# Mutating a nanobody against a cupin barrel protein

The target is a Cupin 2 conserved barrel domain protein, possibly just one domain of it: MEREEFTQILAREGFKEVVTVTREPDGFLDAHTHPFEAKALILRGELQIKTGSAEQTYQAGQVFHLFADEPHSETYGPEGVAYLVGRK

The binder is a 125-residue nanobody, starting as: QVQLQESGGGTVQPGGSLKLSCSAAPELFRSLRLMGWFRQAPGQEREFVAGIDLRDGGLYYADSVKGRFTISRDNAMNAVYLQMNSVKAEDTAVYYCAASKRDTPMEREGYLEYWGQGTQVTVSS

Predicted structure:
């Protein structure tokens, strides 16, 4: 998915602001929650998300979606990750 | 009353660099989750510039400054810094340090509990 199309989707779904996030190479965040919903487009690098027993890996052009308070952990690839995120 | 203190503002030529600093009292800093920068140009709404999640190390940038500005932290000094490179006339604004103890969407000013007084940055030839 292209950045412009993704930004339009976020606006239609009520995500009012977007920011770019970067994470360090080979980084890891233990299981945690956020009090907000997040939808993000991977711009470069790689992000693996584990939710319960499920595990998915996202690369450039792919979108992930996490609901508020959804438990997950994150692992970043050997080049880290950058993604464009809307949060609400 | 003033729990966040900005410094480093001033006048800089287009294409130049400037480094802003925001420090917090030690006890406040230990409790903060998010710290970052907003700016407000004359006649415009206050806008998010950059921020850091102090717990997980995530770095957040508005699109207008990505690649030119870098946010960093200094735990020993209870501070965050905004390195402004390749500055443009449109970067002229009052820059505000802001922070929260909670994990919230920091790009929205209404989610930040602590605010500095602001420091003027002027980009002029």
């Amino acid at each position: 998915m292209e950045r412009e199309e993704f930004t339009q989707i976020l606006a239609r779904e009520g995500f009012k602001e977007v920011v770019t996030v970067t994470r360090e190479p080979d980084g890891f965040l233990d299981a945690h929650t956020h009090p907000f919903e997040a939808k993000a487009l991977i711009l470069r690098g790689e992000l693996q998300i584990k939710t319960g027993s499920a595990e998915q890996t996202y690369q450039a052009g792919q979108v992930f979606h996490l609901f508020a308070d959804e438990p997950h952990s994150e692992t970043y690839g050997p080049e880290g990750v950058a993604y464009l995120v809307g949060r609400k | 009353q003033v729990q966040l203190q900005e410094s480093g503002g001033g006048t800089v030529q287009p294409g130049g660099s400037l480094k802003l600093s925001c420090s917090a009292a030690p006890e406040l800093f230990r409790s903060l989750r998010l710290m970052g920068w907003f700016r407000q140009a004359p006649g415009q709404e206050r806008e998010f510039v950059a921020g850091i999640d102090l717990r997980d190390g995530g770095l957040y940038y508005a699109d207008s400054v990505k690649g030119r500005f870098t946010i960093s932290r200094d735990n020993a000094m209870n501070a965050v810094y905004l390195q402004m490179n390749s500055v443009k006339a449109e970067d002229t604004a009052v820059y505000y340090c802001a922070a929260s103890k909670r994990d919230t969407p920091m790009e929205r000013e209404g989610y930040l509990e602590y605010w500095g007084q602001g420091t003027q940055v002027t980009v002029s030839s």

The site centers on the target strand from Val19 to Arg23 and on Arg87, with Arg3, Glu17, Leu29 and Phe36 around them. The nanobody lays CDR2 and adjoining framework along that strand, while CDR3 reaches Phe36 and Arg87. Numbering is sequential along each chain and follows no antibody scheme.

All structures and binding outcomes here are predictions, with no experimental affinities behind them.

## 1. Positions 105, 108 and 111

The modeled complex suggests that arginine in place of binder Pro105, serine in place of Arg108 and lysine in place of Tyr111 greatly loosen binding. In the starting design, Pro105 rests against target Phe36 and Arg87, and Arg108 touches target Lys16 and hydrogen-bonds to the Arg87 backbone. Tyr111 has no lasting contact. The mutant cannot be placed reliably, so the cause is unclear.

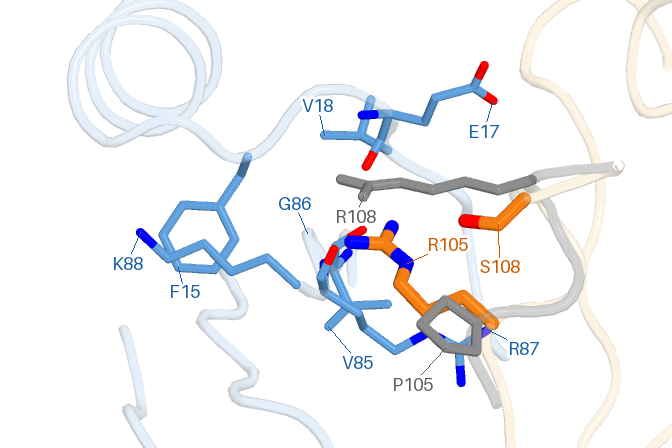
Arg105 and Ser108 overlaid on the earlier pose near target Glu17, Arg87 and Lys88, with old side chains gray, new ones orange and target residues blue. Throughout, dashed lines are the polar contacts of just the one model drawn; the discussion ignores those that don't recur across predictions.

## 2. Positions 60, 103 and 105

Serine in place of binder Tyr60, histidine in place of Asp103 and isoleucine in place of Pro105 are likely a major setback. Tyr60 covers target Val19, Val21 and Arg87, while the other two lean on Phe36. Serine is too small to fill in for the ring, which may help explain why no convincing complex emerges.

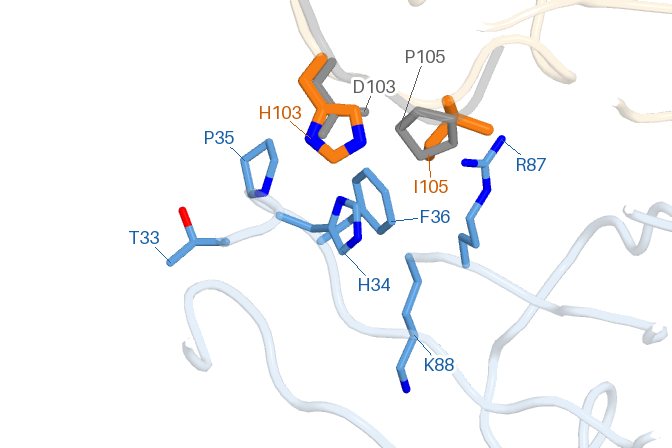
His103 and Ile105 overlaid on the earlier pose near target His34, Phe36 and Arg87.

## 3. Positions 58, 60 and 105

With arginine in place of binder Gly58, phenylalanine in place of Tyr60 and valine in place of Pro105, the predicted complex is far weaker. Its orientation is uncertain. Gly58 grazes target Thr22 and Arg23, so an arginine there could bring crowding and charge repulsion, although the other mutations may contribute.

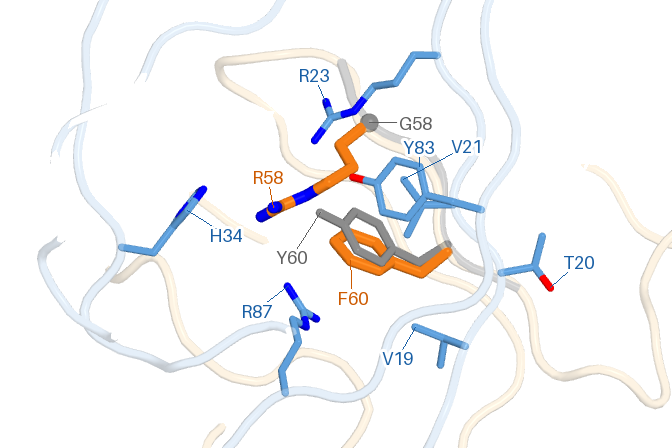
Phe60 and Arg58 overlaid on the earlier pose near target Val21, Arg23 and Arg87.

## 4. Positions 60, 103 and 107

Modeling suggests that leucine in place of binder Tyr60, threonine in place of Asp103 and leucine in place of Glu107 sharply loosen binding. Glu107 lies against target Glu17 and Val19 and forms a salt bridge with Arg87. Leucine cannot pair with that charge, and the Tyr60 ring beside Arg87 goes too. The mutant finds no dependable binding mode.

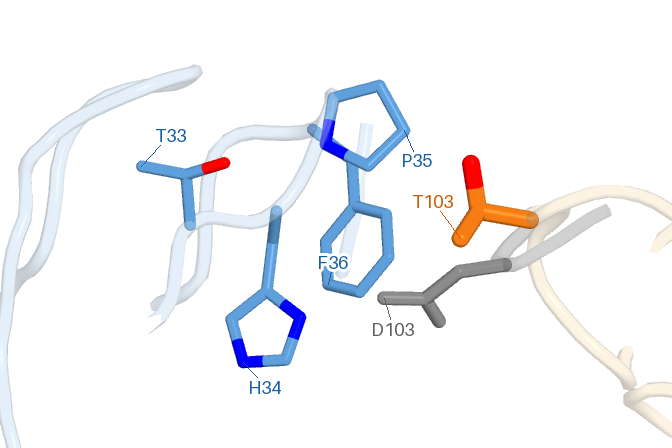
Thr103 overlaid on the earlier pose near target His34, Pro35 and Phe36.

## 5. Positions 105, 108 and 110

Arginine in place of binder Pro105, serine in place of Arg108 and glutamate in place of Gly110 are likely a large improvement. Arg105 keeps proline's contacts with target Phe36 and Arg87, extends to Lys88, and hydrogen-bonds to the Arg87 backbone, as Arg108 did before. Ser108 gives up target Lys16 and hydrogen-bonds to Glu17, an acid well suited to its hydroxyl. Binder Asp103 slips off Phe36.

Position 110 makes no persistent contact before or after. Yet mutant 1 shares the other two mutations, so Glu110 helps, Lys111 hurts, or both, perhaps through loop shape or charge. This mutant becomes the working design.

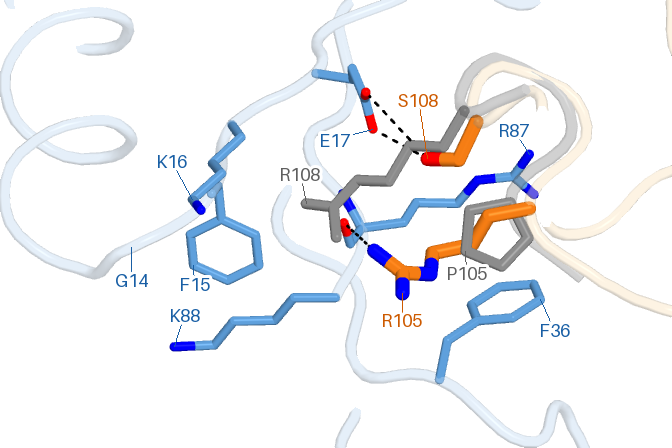
Arg105 and Ser108 beside target Glu17, Phe36, Arg87 and Lys88.

## 6. Positions 60, 108 and 110

When phenylalanine goes in place of binder Tyr60, and glycine in place of both Ser108 and Glu110, the computed complex is much weaker. No clear docking arrangement remains. Phenylalanine could still cover target Val21, but glycine has no hydroxyl for Glu17, and the added glycines may make CDR3 too flexible.

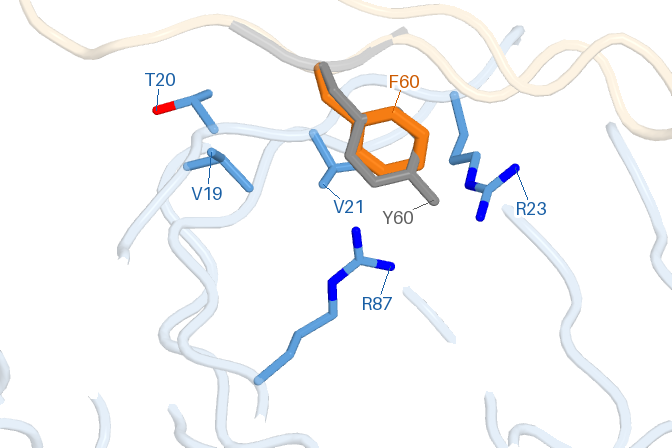
Phe60 overlaid on the earlier pose near target Val19, Val21 and Arg87.

## 7. Positions 56, 59 and 60

The model suggests that histidine in place of binder Asp56, proline in place of Leu59 and phenylalanine in place of Tyr60 loosen binding severely. Asp56 forms a salt bridge with target Arg23 and touches Leu29, while Leu59 pairs backbone to backbone with Thr22. Histidine lacks the negative charge and proline restricts the backbone, either of which could explain the unresolved placement.

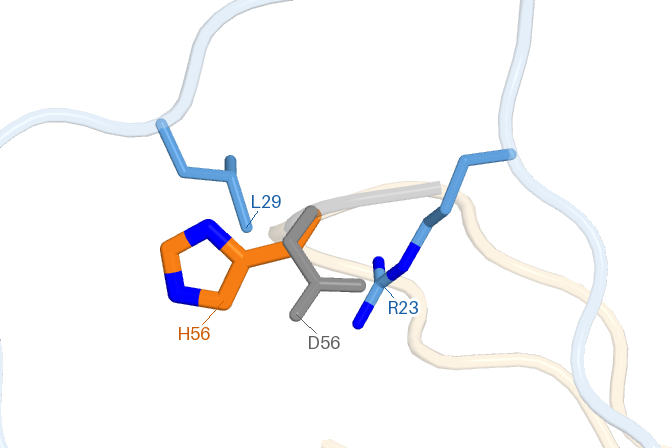
His56 overlaid on the earlier pose near target Arg23 and Leu29.

## 8. Positions 58, 104 and 108

Valine in place of binder Gly58, arginine in place of Thr104 and alanine in place of Ser108 are likely a serious setback. The mutant has no trustworthy fit. Alanine cannot hydrogen-bond through its side chain to target Glu17, valine may crowd Thr22 and Arg23, and position 104, which only brushes Phe36 and Arg87, now carries a potentially repulsive positive charge.

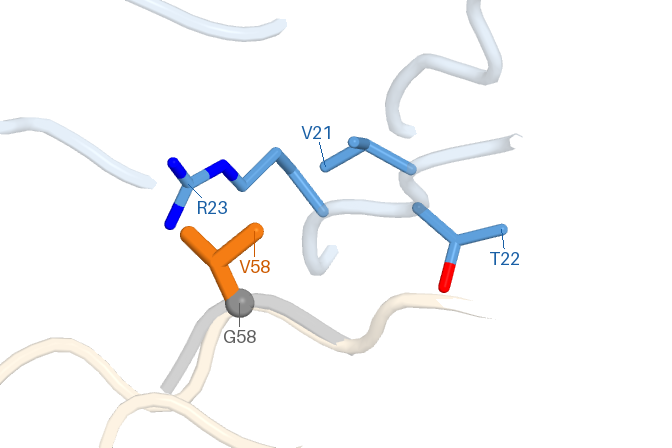
Val58 overlaid on the earlier pose near target Val21, Thr22 and Arg23.

## 9. Positions 101, 106 and 108

With arginine in place of binder Lys101, proline in place of Met106 and alanine in place of Ser108, the predicted complex is far weaker. Lys101 has no regular partner, and Met106 only skims target Arg87. The mutant's position is ambiguous, perhaps because the hydroxyl facing Glu17 is missing again or because proline distorts CDR3.

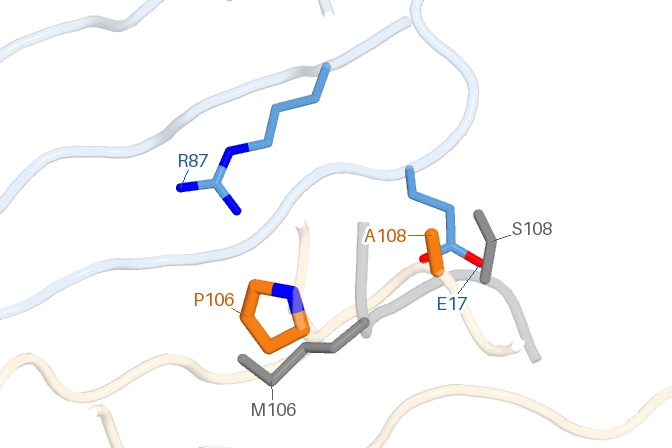
Ala108 and Pro106 with target Glu17 and Arg87.

## 10. Positions 57, 59 and 108

Modeling suggests that serine in place of binder Gly57, isoleucine in place of Leu59 and threonine in place of Ser108 greatly loosen binding. Gly57 sits at the edge of target Arg23. In principle, isoleucine could keep the backbone bond to Thr22 and threonine the bond to Glu17. The contacts do not explain why such mild changes leave no credible complex.

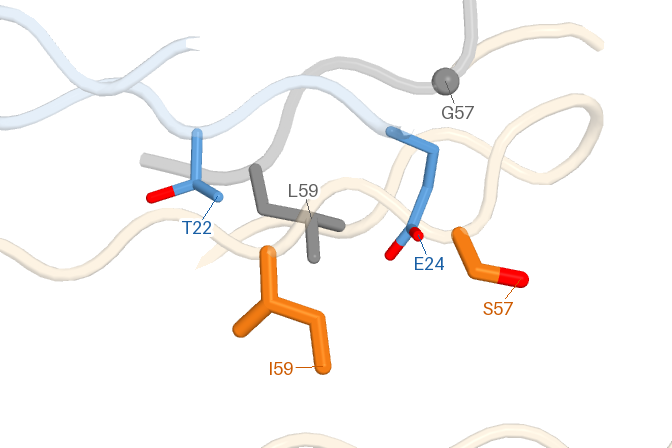
Ile59 and Ser57 with target Thr22 and Glu24.

## 11. Positions 34, 55 and 101

Valine in place of binder Leu34, alanine in place of Arg55 and arginine in place of Lys101 are likely an improvement. None of these positions holds a stable contact before or after, but binder Asp103 now settles against target Pro35 and also hydrogen-bonds to His34. The benefit seems indirect, perhaps from loop positioning or reduced positive charge, and no single mutation can be credited. All three are carried into the working design.

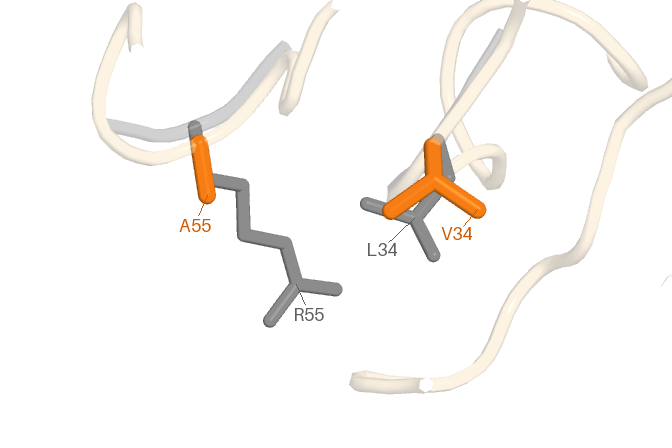
Val34 and Ala55, with no target residue near enough to draw.

## 12. Positions 59, 103 and 105

When phenylalanine goes in place of binder Leu59, threonine in place of Asp103 and valine in place of Arg105, the modeled complex is much weaker. The mutant does not dock convincingly. Valine lacks arginine's reach to target Lys88 and the Arg87 backbone, threonine may not reproduce the bond to His34, and phenylalanine adds bulk beside Thr22.

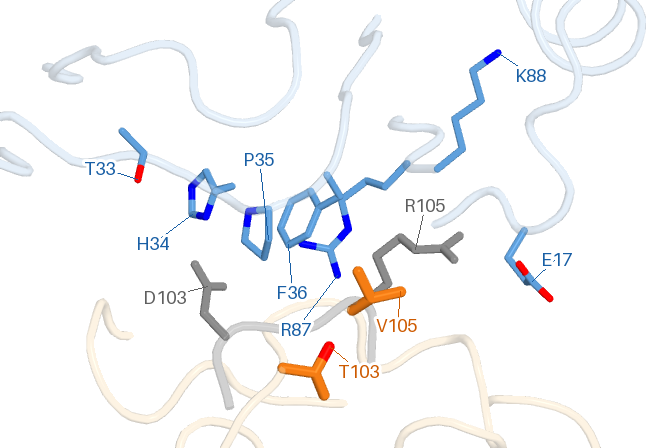
Val105 and Thr103 overlaid on the earlier pose near target His34, Phe36, Arg87 and Lys88.

## 13. Positions 60, 104 and 105

The model suggests that glutamine in place of binder Tyr60, phenylalanine in place of Thr104 and tryptophan in place of Arg105 sharply loosen binding. No reliable arrangement is found. Glutamine removes the ring lying on target Val21 and Arg87, while the adjacent new aromatics may be too bulky beside Phe36.

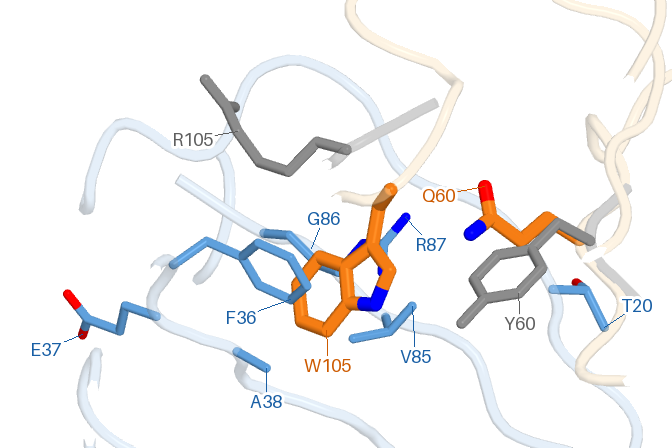
Trp105 and Gln60 overlaid on the earlier pose near target Thr20, Phe36 and Arg87.

## 14. Positions 104, 105 and 106

Valine in place of binder Thr104, leucine in place of Arg105 and aspartate in place of Met106 are likely a major setback. Leucine could cover target Phe36, but its side chain cannot hydrogen-bond to the Arg87 backbone. Any attraction between Asp106 and Arg87 seems insufficient, since the mutant's placement remains doubtful.

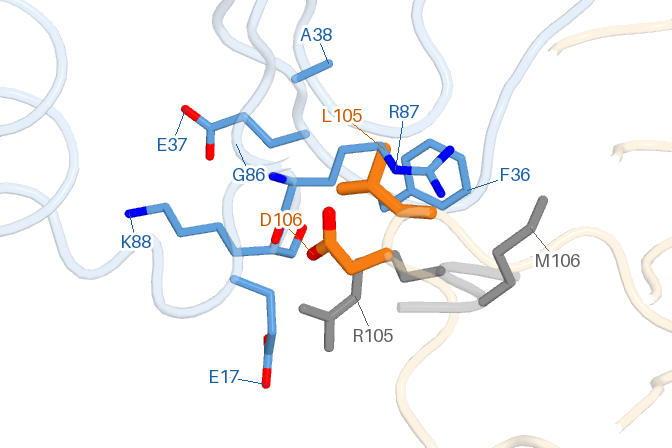
Leu105 and Asp106 overlaid on the earlier pose near target Phe36, Arg87 and Lys88.

## 15. Positions 105, 110 and 111

With serine in place of binder Arg105, and glycine in place of both Glu110 and Tyr111, the computed complex is far weaker. Serine is too short to span target Phe36, Arg87 and Lys88. Neither of the other positions engages the target consistently, but consecutive glycines may slacken the loop. The binding mode is left undefined.

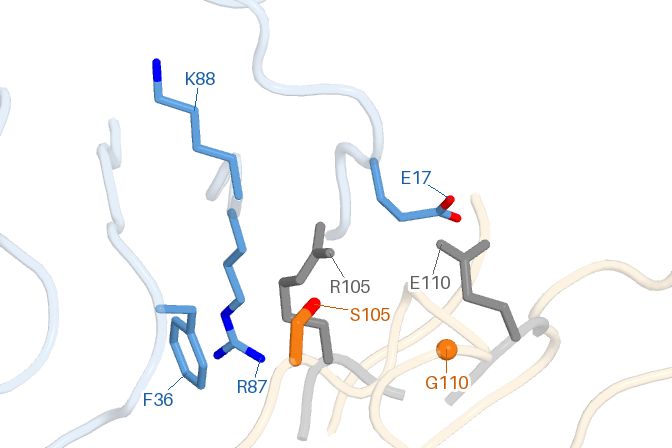
Ser105 and Gly110 with target Glu17, Phe36, Arg87 and Lys88.

## 16. Positions 34, 105 and 106

Modeling suggests that alanine in place of binder Val34, tryptophan in place of Arg105 and proline in place of Met106 loosen binding severely. No dependable complex forms. A rigid indole followed by proline may be unable to follow arginine's path along target Phe36 and Arg87. Val34 has no sustained target contact, so any effect there is probably internal.

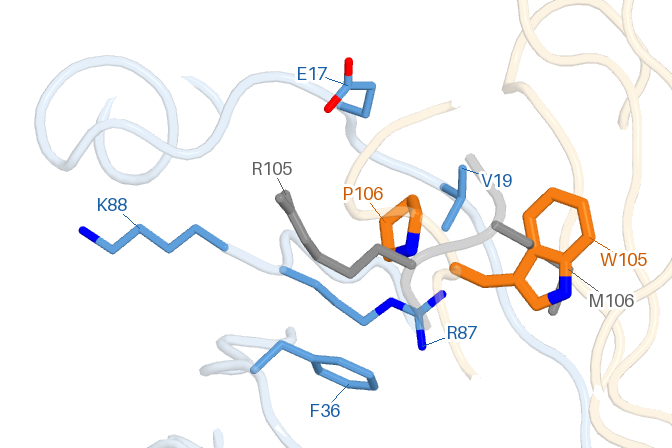
Trp105 and Pro106 overlaid on the earlier pose near target Phe36, Arg87 and Lys88.

## 17. Positions 55, 105 and 109

Glutamine in place of binder Ala55, tryptophan in place of Arg105 and glutamine in place of Glu109 are likely a large setback. The fit is again uncertain. Of the replaced residues, only Arg105 holds the target, so losing its packing and its bond to the Arg87 backbone is the simplest explanation, though not an isolated one.

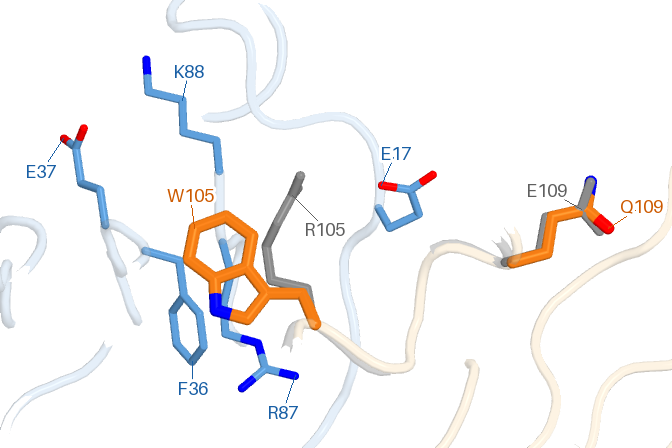
Trp105 and Gln109 overlaid on the earlier pose near target Glu17, Phe36 and Arg87.

## 18. Positions 56, 58 and 103

When threonine goes in place of binder Asp56, phenylalanine in place of Gly58 and proline in place of Asp103, the predicted complex is much weaker. The mutant cannot be positioned with confidence. It gives up the acids that pair with target Arg23 and His34, and the new ring may crowd Thr22.

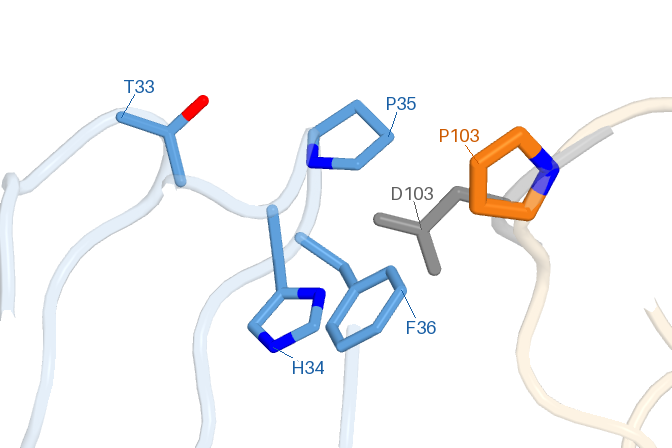
Pro103 overlaid on the earlier pose near target His34, Pro35 and Phe36.

## The resulting design

The best design is mutant 11, which carries Val34, Ala55, Arg101, Arg105, Ser108 and Glu110. It has a confidently modeled interface and is predicted to bind far better than the starting nanobody.

Its sequence is: QVQLQESGGGTVQPGGSLKLSCSAAPELFRSLRVMGWFRQAPGQEREFVAGIDLADGGLYYADSVKGRFTISRDNAMNAVYLQMNSVKAEDTAVYYCAASRRDTRMESEEYLEYWGQGTQVTVSS

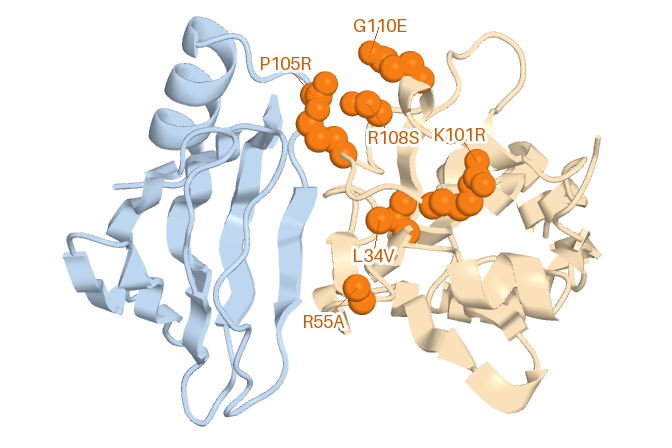
The whole complex, with the target pale blue, the binder pale orange and side chains that differ from the start as orange spheres.

## What this target wants

The predictions favor a binder that pairs its backbone with the target strand, Leu59 to Thr22 and Tyr61 to Thr20, and meets the target's arginines with acids: Asp56 for Arg23, Asp63 for Arg3 and Glu107 for Arg87. Aromatic side chains supply packing, with binder Phe48 on Val19 and Tyr60 on Val21 and Arg87, while binder Lys66 rests on Thr20.

In CDR3, they favor a long hydrogen-bond donor, arginine, at 105 to span target Phe36, Arg87 and Lys88, a small hydroxyl at 108 for Glu17, and aspartate at 103 for His34 and Pro35. Glu110 and Tyr111 are worth retaining despite their lack of steady contacts.

The modeled results argue against bulk at binder Gly58, new prolines or glycines in the contact loops, removal of the interface acids, and replacement of Tyr60, Arg105 or Ser108. Every mutant changes three residues at once, so these preferences are inferences from combinations.